# Mutational analysis of a minibinder against a DUF4304 protein

The target is a DUF4304 domain-containing protein from an unclassified Mesorhizobium.

Target sequence: MSMDKKELTYLLNDELSRYGFRKKSTTWYRDLQESLQVVDLQKSNFSNLFYANICCVPGGMSVDGLPTPKENKCPIRIRLDSAFPKNKIEIQKALDLDSKEITDDDRATMISIFLRELILPFLENLKDLKNIKHSIESGLLDNGMVYVSAKKFLGISI

Starting sequence of the 66-residue minibinder: NSDEELSALADYIISPENAAKFKNPEEYLQYLIREYKKHAAAVELAEQIQFAIMTTADEVERAAQQ

Structure prediction before any mutation:
């Protein structure tokens, strides 16, 4: 009847897999050598609202010695609606599976648009070490989390 | 207090299982703020808690708009 977590995950996977991401549970990974890119679907602890997290591991950094580390261990991590604050209401509405304000068809359309127009273009700014460093220095990630260890690895003044 | 111990502590603090012990997102937020202050010297643990604080603050704000 209404879209659930399984269907939301399938919808994201259908689009992300076309761009070379591979899924592990509700986390998607694409290794571009100088950038391990991560997209994660995180359920709210208090509702059926979901968050899309964009994460990155600069090439050459190790996270727990794993090729597909957990999203919360990534040294660069930003919520989609923090990266695009002008779209926060629309993003949260599309990812709120308790909301009755939109149909499931509209939800799927909105999510497809956010993937193509927000998530994937944002990830281009994180595609290699040079772009990751520039994105941090330019403030693109200011509403997210960037570990001191990532800044040191990239030669960024702390 | 190895890096593995701090990483596991972060996982526990931000876990859905731990969050479920609190009546509402405001009580969980206050817990996270206390843990953030307690662990401020463990920079990466503190940053993971801060990320959870930002998300939980949105949950508090959302609940207040009901």
């Amino acid at each position: 009847m209404s879209m659930d977590k399984k269907e939301l995950t399938y919808l994201l996977n259908d689009e992300l897999s076309r761009y070379g991401f591979r899924k592990k549970s509700t986390t998607w990974y694409r290794d571009l050598q100088e950038s391990l890119q991560v997209v994660d679907l995180q359920k709210s602890n208090f509702s059926n609202l979901f968050y899309a997290n964009i994460c990155c591991v600069p090439g050459g950094m190790s996270v727990d010695g794993l090729p597909t580390p957990k999203e919360n261990k990534c040294p660069i991590r930003i919520r989609l609606d923090s990266a695009f604050p002008k779209n926060k209401i629309e993003i949260q509405k599309a990812l709120d599976l308790d909301s009755k304000e939109i149909t499931d068809d509209d939800r799927a359309t909105m999510i497809s648009i956010f993937l193509r127009e927000l998530i994937l273009p944002f990830l281009e700014n994180l595609k290699d070490l040079k772009n990751i460093k520039h994105s941090i220095e330019s403030g693109l990630l200011d509403n997210g989390m960037v570990y001191v260890s990532a800044k040191k690895f990239l030669g960024i003044s702390i | 207090n190895s890096d593995e111990e701090l990483s596991a502590l972060a996982d526990y603090i931000i876990s859905p299982e731990n969050a479920a012990k609190f009546k509402n997102p405001e009580e969980y937020l206050q817990y996270l703020i206390r843990e953030y202050k307690k662990h401020a010297a463990a920079v990466e643990l503190a940053e993971q808690i801060q990320f959870a604080i930002m998300t939980t603050a949105d949950e508090v704000e959302r609940a207040a708009q009901q």

Nothing here has been assayed; all structures and effects on binding are a model's predictions.

(1) Variant Phe51Ala+Glu59Gln is predicted to lower affinity relative to the starting sequence, which remains the working design. In binder helix 4, Phe51 lies against target Arg77 and Ile78, whereas the small alanine makes no lasting contact. Binder Gln59 still meets target Ser44 and Phe46 but switches a hydrogen bond from target Tyr51 to Ser47. Loss of the aromatic ring seems the likelier cost, although the mutations are not tested separately.

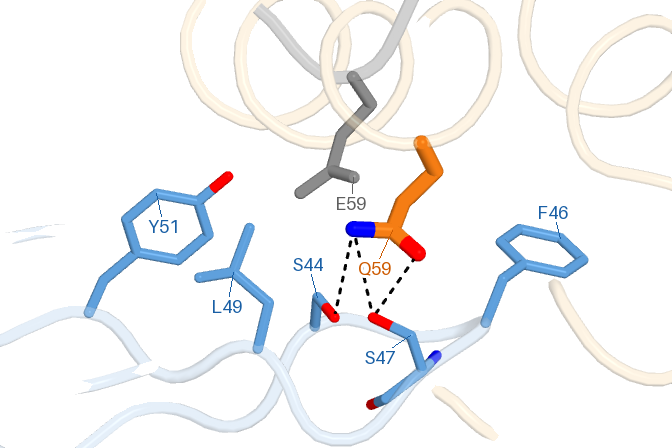
Glu59Gln, with the old side chain gray, the new one orange, and target residues including Ser44, Ser47 and Tyr51 blue. These views use one predicted model apiece and draw its polar contacts as dashes; the text follows the consensus of the predictions, so the two can differ.

(2) The Asp11Leu+Pro25Tyr substitutions greatly reduce predicted affinity. Asp11, in binder helix 1, forms salt bridges with target Lys70 and Lys73 and a hydrogen bond with Asn72, while Pro25, in helix 3, rests on target Phe46. The mutant has no reliable placement on the target. Leucine cannot pair with the lysines, and tyrosine is much bulkier than proline, so either could contribute.

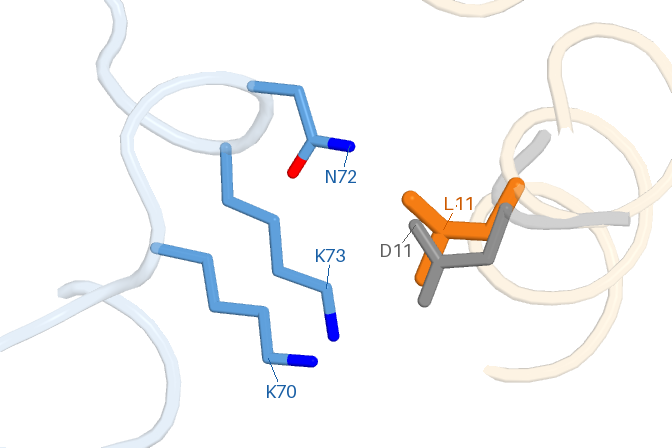
Asp11Leu beside target Lys70, Asn72 and Lys73.

(3) The Glu47Thr+Gln48Ser form of the binder is expected to grip the target far less tightly. Both mutations shorten side chains in helix 4. Glu47 lies against target Met145 and Tyr147, but threonine keeps only Met145. Gln48 hydrogen-bonds to target Asn72 and Tyr147, while serine merely grazes Tyr147. Reach appears to matter here, since both replacements are still polar.

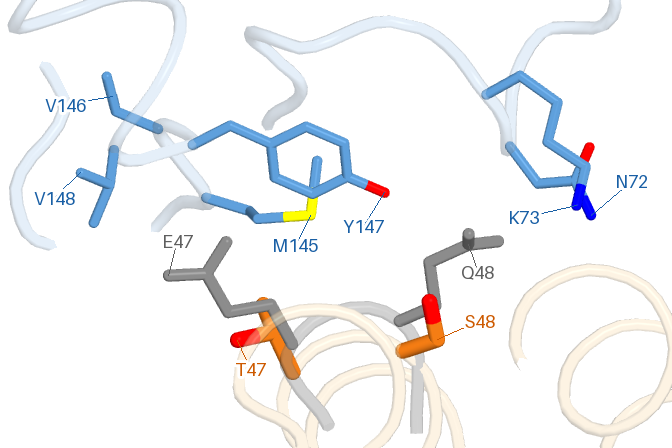
Glu47Thr+Gln48Ser with target Asn72, Met145 and Tyr147.

(4) With Asn24Val+Met54Tyr, predicted binding suffers badly. Binder Asn24, in a loop, only brushes target Phe46, and Met54, in helix 4, has marginal contact with target Arg79 and Asn143. The mutant complex cannot be modelled with confidence, and such light original contacts do not explain so large a loss.

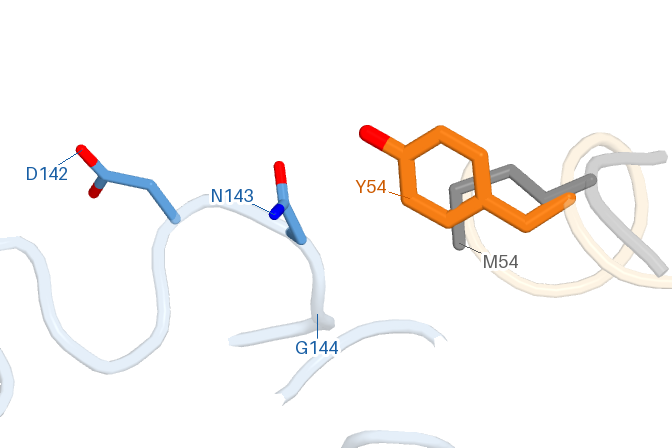
Met54Tyr near target Asp142, Asn143 and Gly144.

(5) Thr55Glu+Arg62Leu is predicted to render the binder less potent at binding the target. In helix 4, Thr55 touches target Tyr51 and hydrogen-bonds to Arg79; glutamate instead bonds to target Gln42 and leans on Arg79. Binder Arg62 contacts target Leu49 and forms a salt bridge with Asp96, whereas leucine only skims target Leu49 and Gln92. The lost charge pair may outweigh the new contacts.

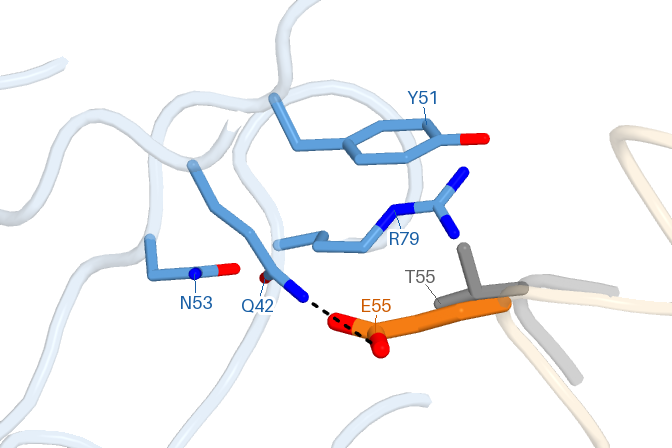
Thr55Glu among target Gln42, Tyr51, Asn53 and Arg79.

(6) Variant Tyr28Ala+Glu44Gln is modelled as strongly affinity-lowering. Tyr28, in binder helix 3, sits against target Phe46, and Glu44, in helix 4, contacts target Tyr147 and hydrogen-bonds to Ser149. No trustworthy bound arrangement emerges for the mutant. Glutamine can still form hydrogen bonds, so removal of the aromatic partner for Phe46 is the more plausible cause, though it is not isolated.

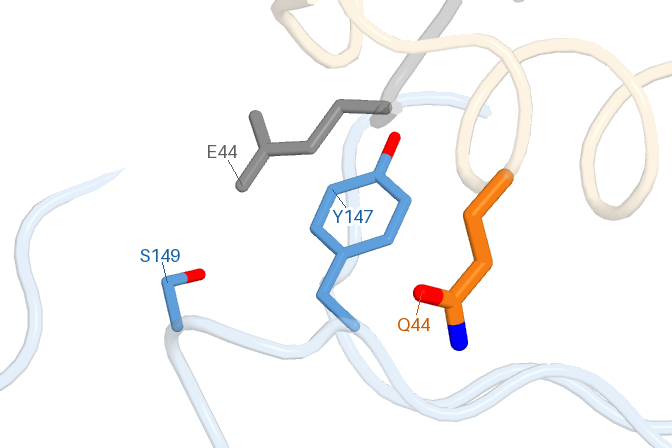
Glu44Gln near target Tyr147 and Ser149, with the mutant superimposed on the earlier design's pose.

(7) The Ser15Val+Glu47Pro substitutions sharply reduce computed affinity. Binder loop position 15 has no stable target contact with either side chain. Pro47 keeps target Met145 but loses Tyr147, and binder Asp11 and Gln48 both give up their hydrogen bonds to target Asn72. Proline lacks a backbone amide hydrogen and may distort helix 4, which could account for changes beyond the mutated site.

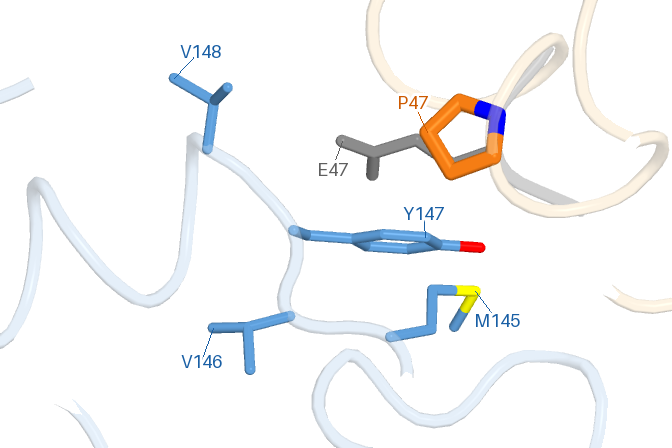
Glu47Pro alongside target Met145, Val146, Tyr147 and Val148.

(8) The Pro25Tyr+Phe51Glu form is predicted to hold the target much less tightly. It replaces the binder proline that meets target Phe46 and the ring that covers target Arg77 and Ile78, and its position on the target is uncertain. Glutamate might seem a natural partner for Arg77, but it offers little nonpolar surface and is costly to shield from water. Pro25Tyr, also present in mutant 2, may share responsibility.

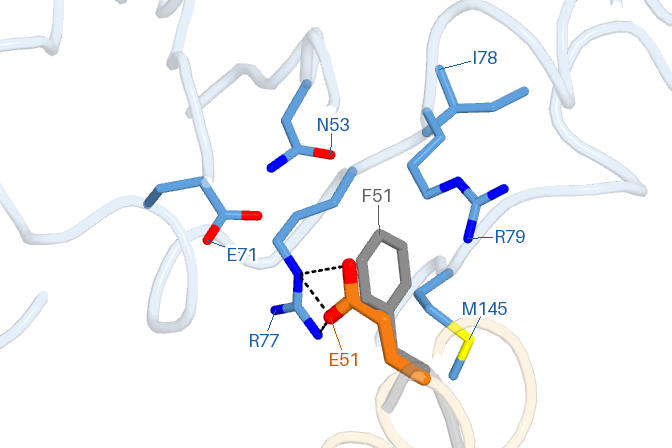
Phe51Glu with target Arg77, Ile78, Arg79 and Met145.

(9) In the case of Thr55Tyr+Asp58Val, modelled binding suffers. Binder Tyr55 keeps threonine's contact with target Tyr51, lies against Gln42 and Arg79, and hydrogen-bonds to Gln42, with a backbone hydrogen bond to Tyr51 as well. Binder Val58 also touches target Tyr51 but forfeits aspartate's salt bridges to target Arg79 and Lys88. Extra packing along helix 4 apparently does not make up for those charge pairs.

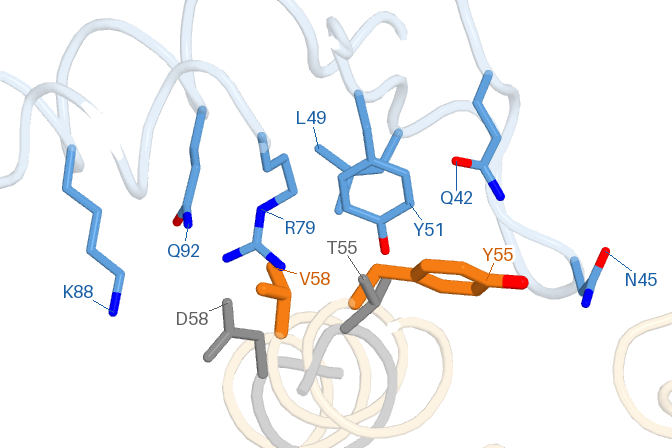
Thr55Tyr+Asp58Val with target Gln42, Tyr51, Arg79 and Lys88.

(10) Ser15His+Asn24Leu is expected to render the binder far less potent at binding. These loop positions change little locally: residue 15 still lacks a steady partner, and residue 24 still grazes target Phe46. In helix 4, however, Glu44 and Gln48 lose hydrogen bonds to target Ser149 and Asn72, respectively, and Glu47 leaves target Tyr147. The effect may be indirect, as contacts at the mutated sites do not explain it.

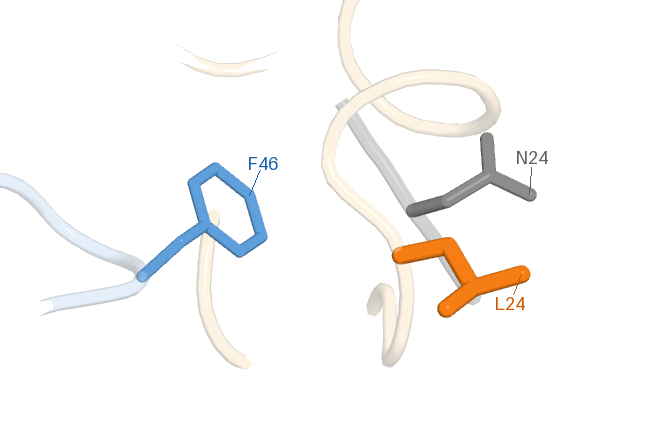
Asn24Leu next to target Phe46.

(11) Variant Ala19Gln+Phe51Leu is predicted to lower affinity greatly. In binder helix 2, Gln19 retains alanine's contact with target Asn45 and adds a hydrogen bond. Leu51 meets target Met145 in place of Arg77 and Ile78, and binder Ser7 loses its backbone hydrogen bond to target Lys73. Together with mutants 1 and 8, this suggests that binder position 51 needs a broad ring, and that hydrophobicity alone is insufficient.

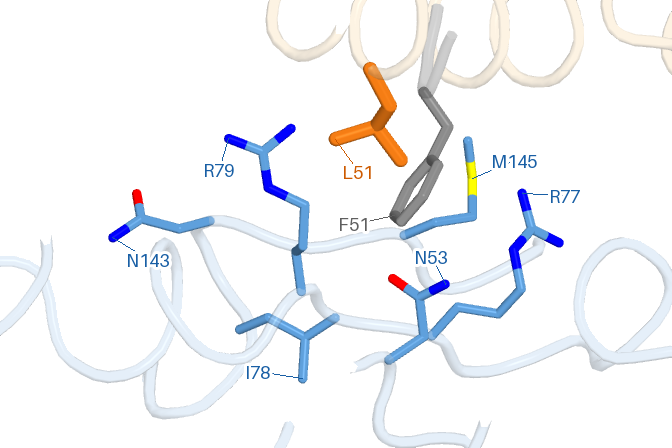
Phe51Leu with target Arg77, Ile78 and Met145.

(12) The Asp11Val+Pro25Leu substitutions cause a large drop in predicted affinity. The model finds no dependable binding mode. As in mutant 2, a nonpolar residue replaces the binder carboxylate that engages target Lys70, Asn72 and Lys73, and a larger residue replaces the proline against target Phe46. At least one of these binder positions seems sensitive, but the pairing leaves open which.

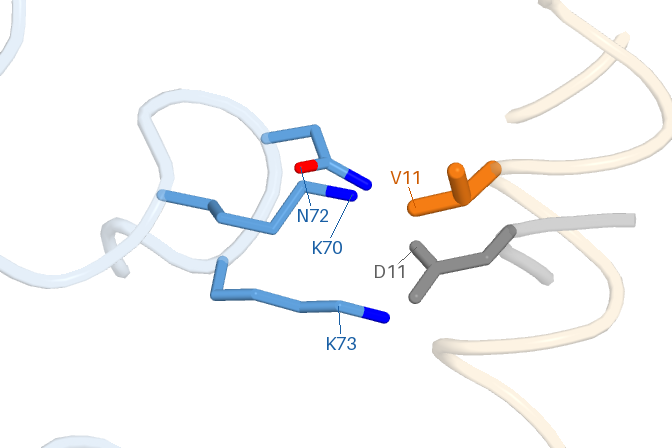
Asp11Val near target Lys70, Asn72 and Lys73, with the mutant overlaid on the earlier design's pose.

(13) The Tyr28Arg+Glu59Asp form is computed to grip the target far more loosely. Both original binder residues contact target Phe46, and Glu59 also hydrogen-bonds to target Ser44 and Tyr51. The mutant cannot be placed reliably, so its contacts are unknown. Arginine introduces a charge where two aromatic residues met, and aspartate, despite keeping glutamate's charge, may be too short for the same hydrogen bonds.

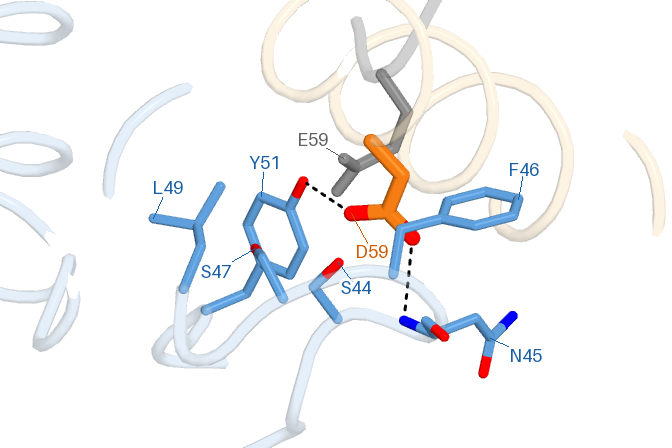
Glu59Asp with target Ser44, Phe46 and Tyr51.

(14) With Ser2Asp+Thr56Ser, predicted binding improves, and this mutant replaces the starting sequence as the working design. Neither binder loop position 2 nor helix 4 position 56 has a steady target contact before or after. Elsewhere, binder Val43 gains contact with target Val148, Glu47 hydrogen-bonds to that residue's backbone, and Gln48 settles against target Asn72. Binder Glu44 releases target Tyr147 and Ser149, and Gln48 loses its hydrogen bond to Tyr147. Helix 4 may seat differently, but neither mutation can be credited alone.

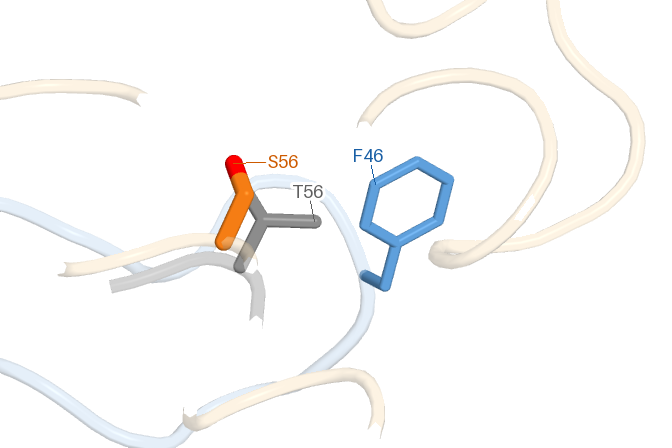
Thr56Ser with target Phe46.

(15) Glu35Gln+Lys37Gln is predicted to leave the binder much less potent at binding than the new working design. Both mutations remove charges from helix 3, at positions without lasting target contact in either form. Binder Val43 and Glu47 lose their hold on target Val148, while Glu44 and Gln48 recover their earlier interactions with target Tyr147. Altered electrostatics within the binder could be involved, but direct contacts offer no explanation.

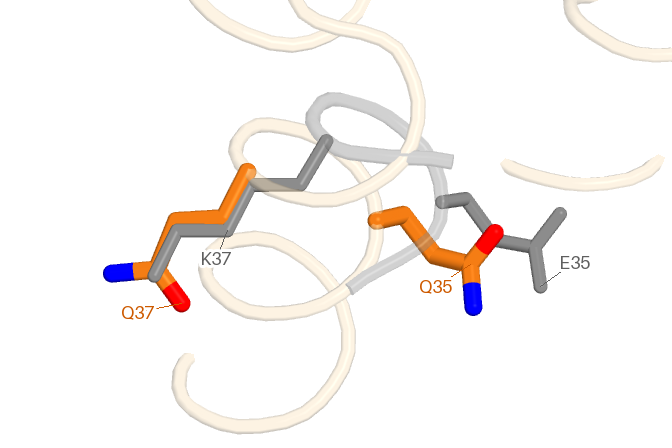
Glu35Gln+Lys37Gln, with no target residue near enough to draw.

(16) Variant Lys37Gln+Ser56Val is modelled as affinity-enhancing and becomes the working design, retaining Asp2. Neither position steadily contacts the target, before or after. Binder Arg62 regains its salt bridge to target Asp96 and drops a hydrogen bond to target Tyr51, while binder Glu59 loses packing against target Ser44 and Tyr51. These shifts do not clearly explain the gain. Gln37 is tolerated here, so the loss in mutant 15 may reflect Glu35Gln or that particular combination.

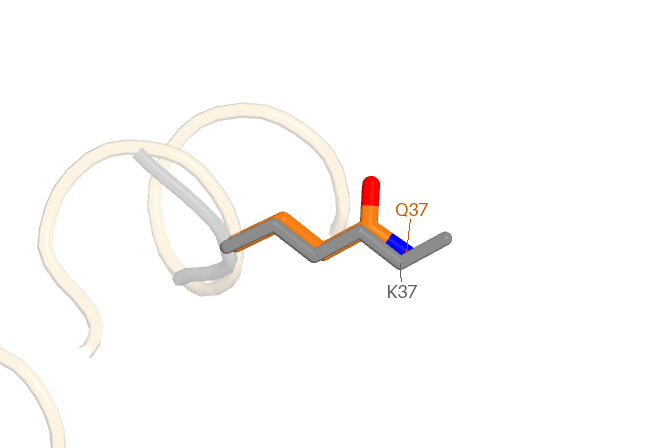
Lys37Gln, with no target residue within drawing range.

(17) The Gln48Leu+Phe51Asn substitutions severely reduce predicted affinity. In the working design, Gln48 hydrogen-bonds to target Asn72 and Lys73 and lies against Tyr147, while Phe51 nestles among target Asn53, Arg77, Ile78 and Met145. The mutant yields no convincing complex. Leucine cannot supply the side-chain hydrogen bonds, and asparagine cannot supply the broad nonpolar face, so both sites are probably mismatched.

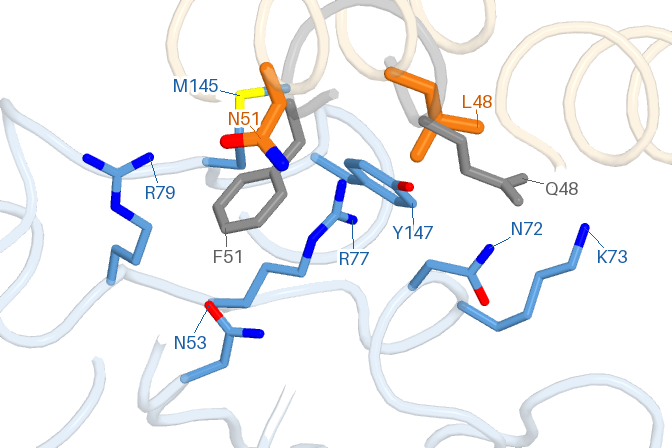
Gln48Leu+Phe51Asn with target Asn53, Asn72, Lys73, Arg77, Met145 and Tyr147.

(18) The Glu47Asp+Phe51Glu form is expected to grip the target far less tightly. Its bound geometry is likewise unresolved. Binder Glu47 extends along target Met145 and Tyr147 to the backbone of Val148, a span that aspartate may not cover. Glu51 again puts a charge in place of the ring against target Arg77 and Ile78, consistent with mutant 8.

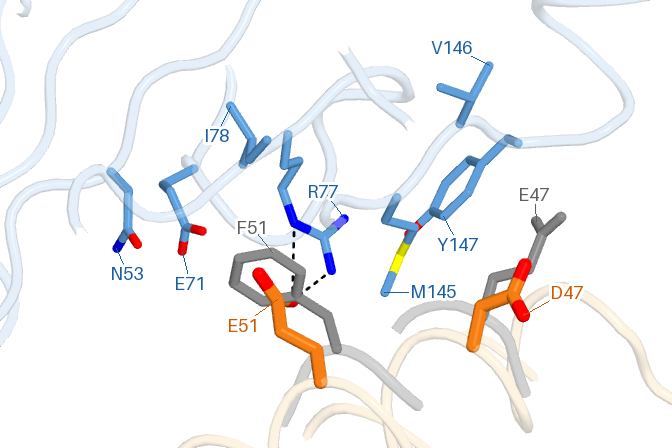
Glu47Asp+Phe51Glu with target Arg77, Ile78, Met145 and Tyr147.

The best design overall is mutant 16, which carries Ser2Asp+Lys37Gln+Thr56Val relative to the start. It is predicted to bind far better than the starting sequence, and its interface is modelled with confidence.

Final sequence: NDDEELSALADYIISPENAAKFKNPEEYLQYLIREYQKHAAAVELAEQIQFAIMTVADEVERAAQQ

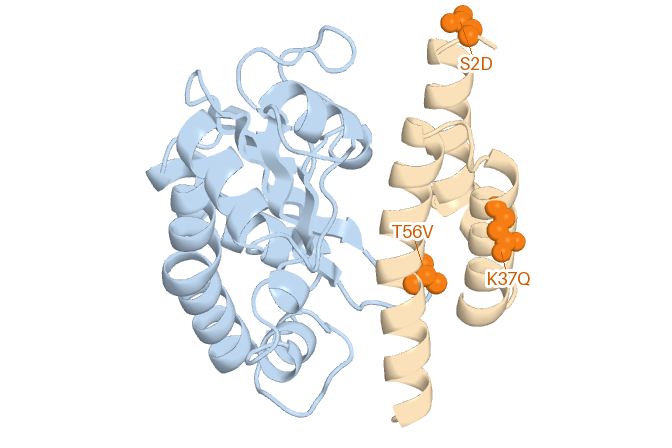
The final complex, with the target pale blue, the binder pale orange, and side chains that differ from the start as orange spheres.

The predictions favor an interface built mainly on binder helix 4. At its center is an aromatic ring, Phe51, against target Asn53, Arg77, Ile78 and Met145. Long polar side chains lie to either side: Glu47 reaches the backbone of target Val148, Gln48 bonds to target Asn72 and Lys73, and Glu59 bonds to target Ser44 and Tyr51. A compact Thr55 fits against target Tyr51 and Arg79. Complementary charges pair binder Asp58 with target Arg79 and Lys88, binder Arg62 with target Asp96, and Asp11 in helix 1 with target Lys70 and Lys73. From helix 3, the rings of Pro25 and Tyr28 cover target Phe46.

The predictions disfavor replacing those rings, shortening the long polar residues, exchanging salt bridges for nonpolar contacts, and placing proline at binder position 47. Because every mutant changes two residues, these preferences are inferences. Both predicted gains preserve the contacting residues and alter positions without steady target contact, although other such changes cause large predicted losses, so those positions cannot be assumed neutral.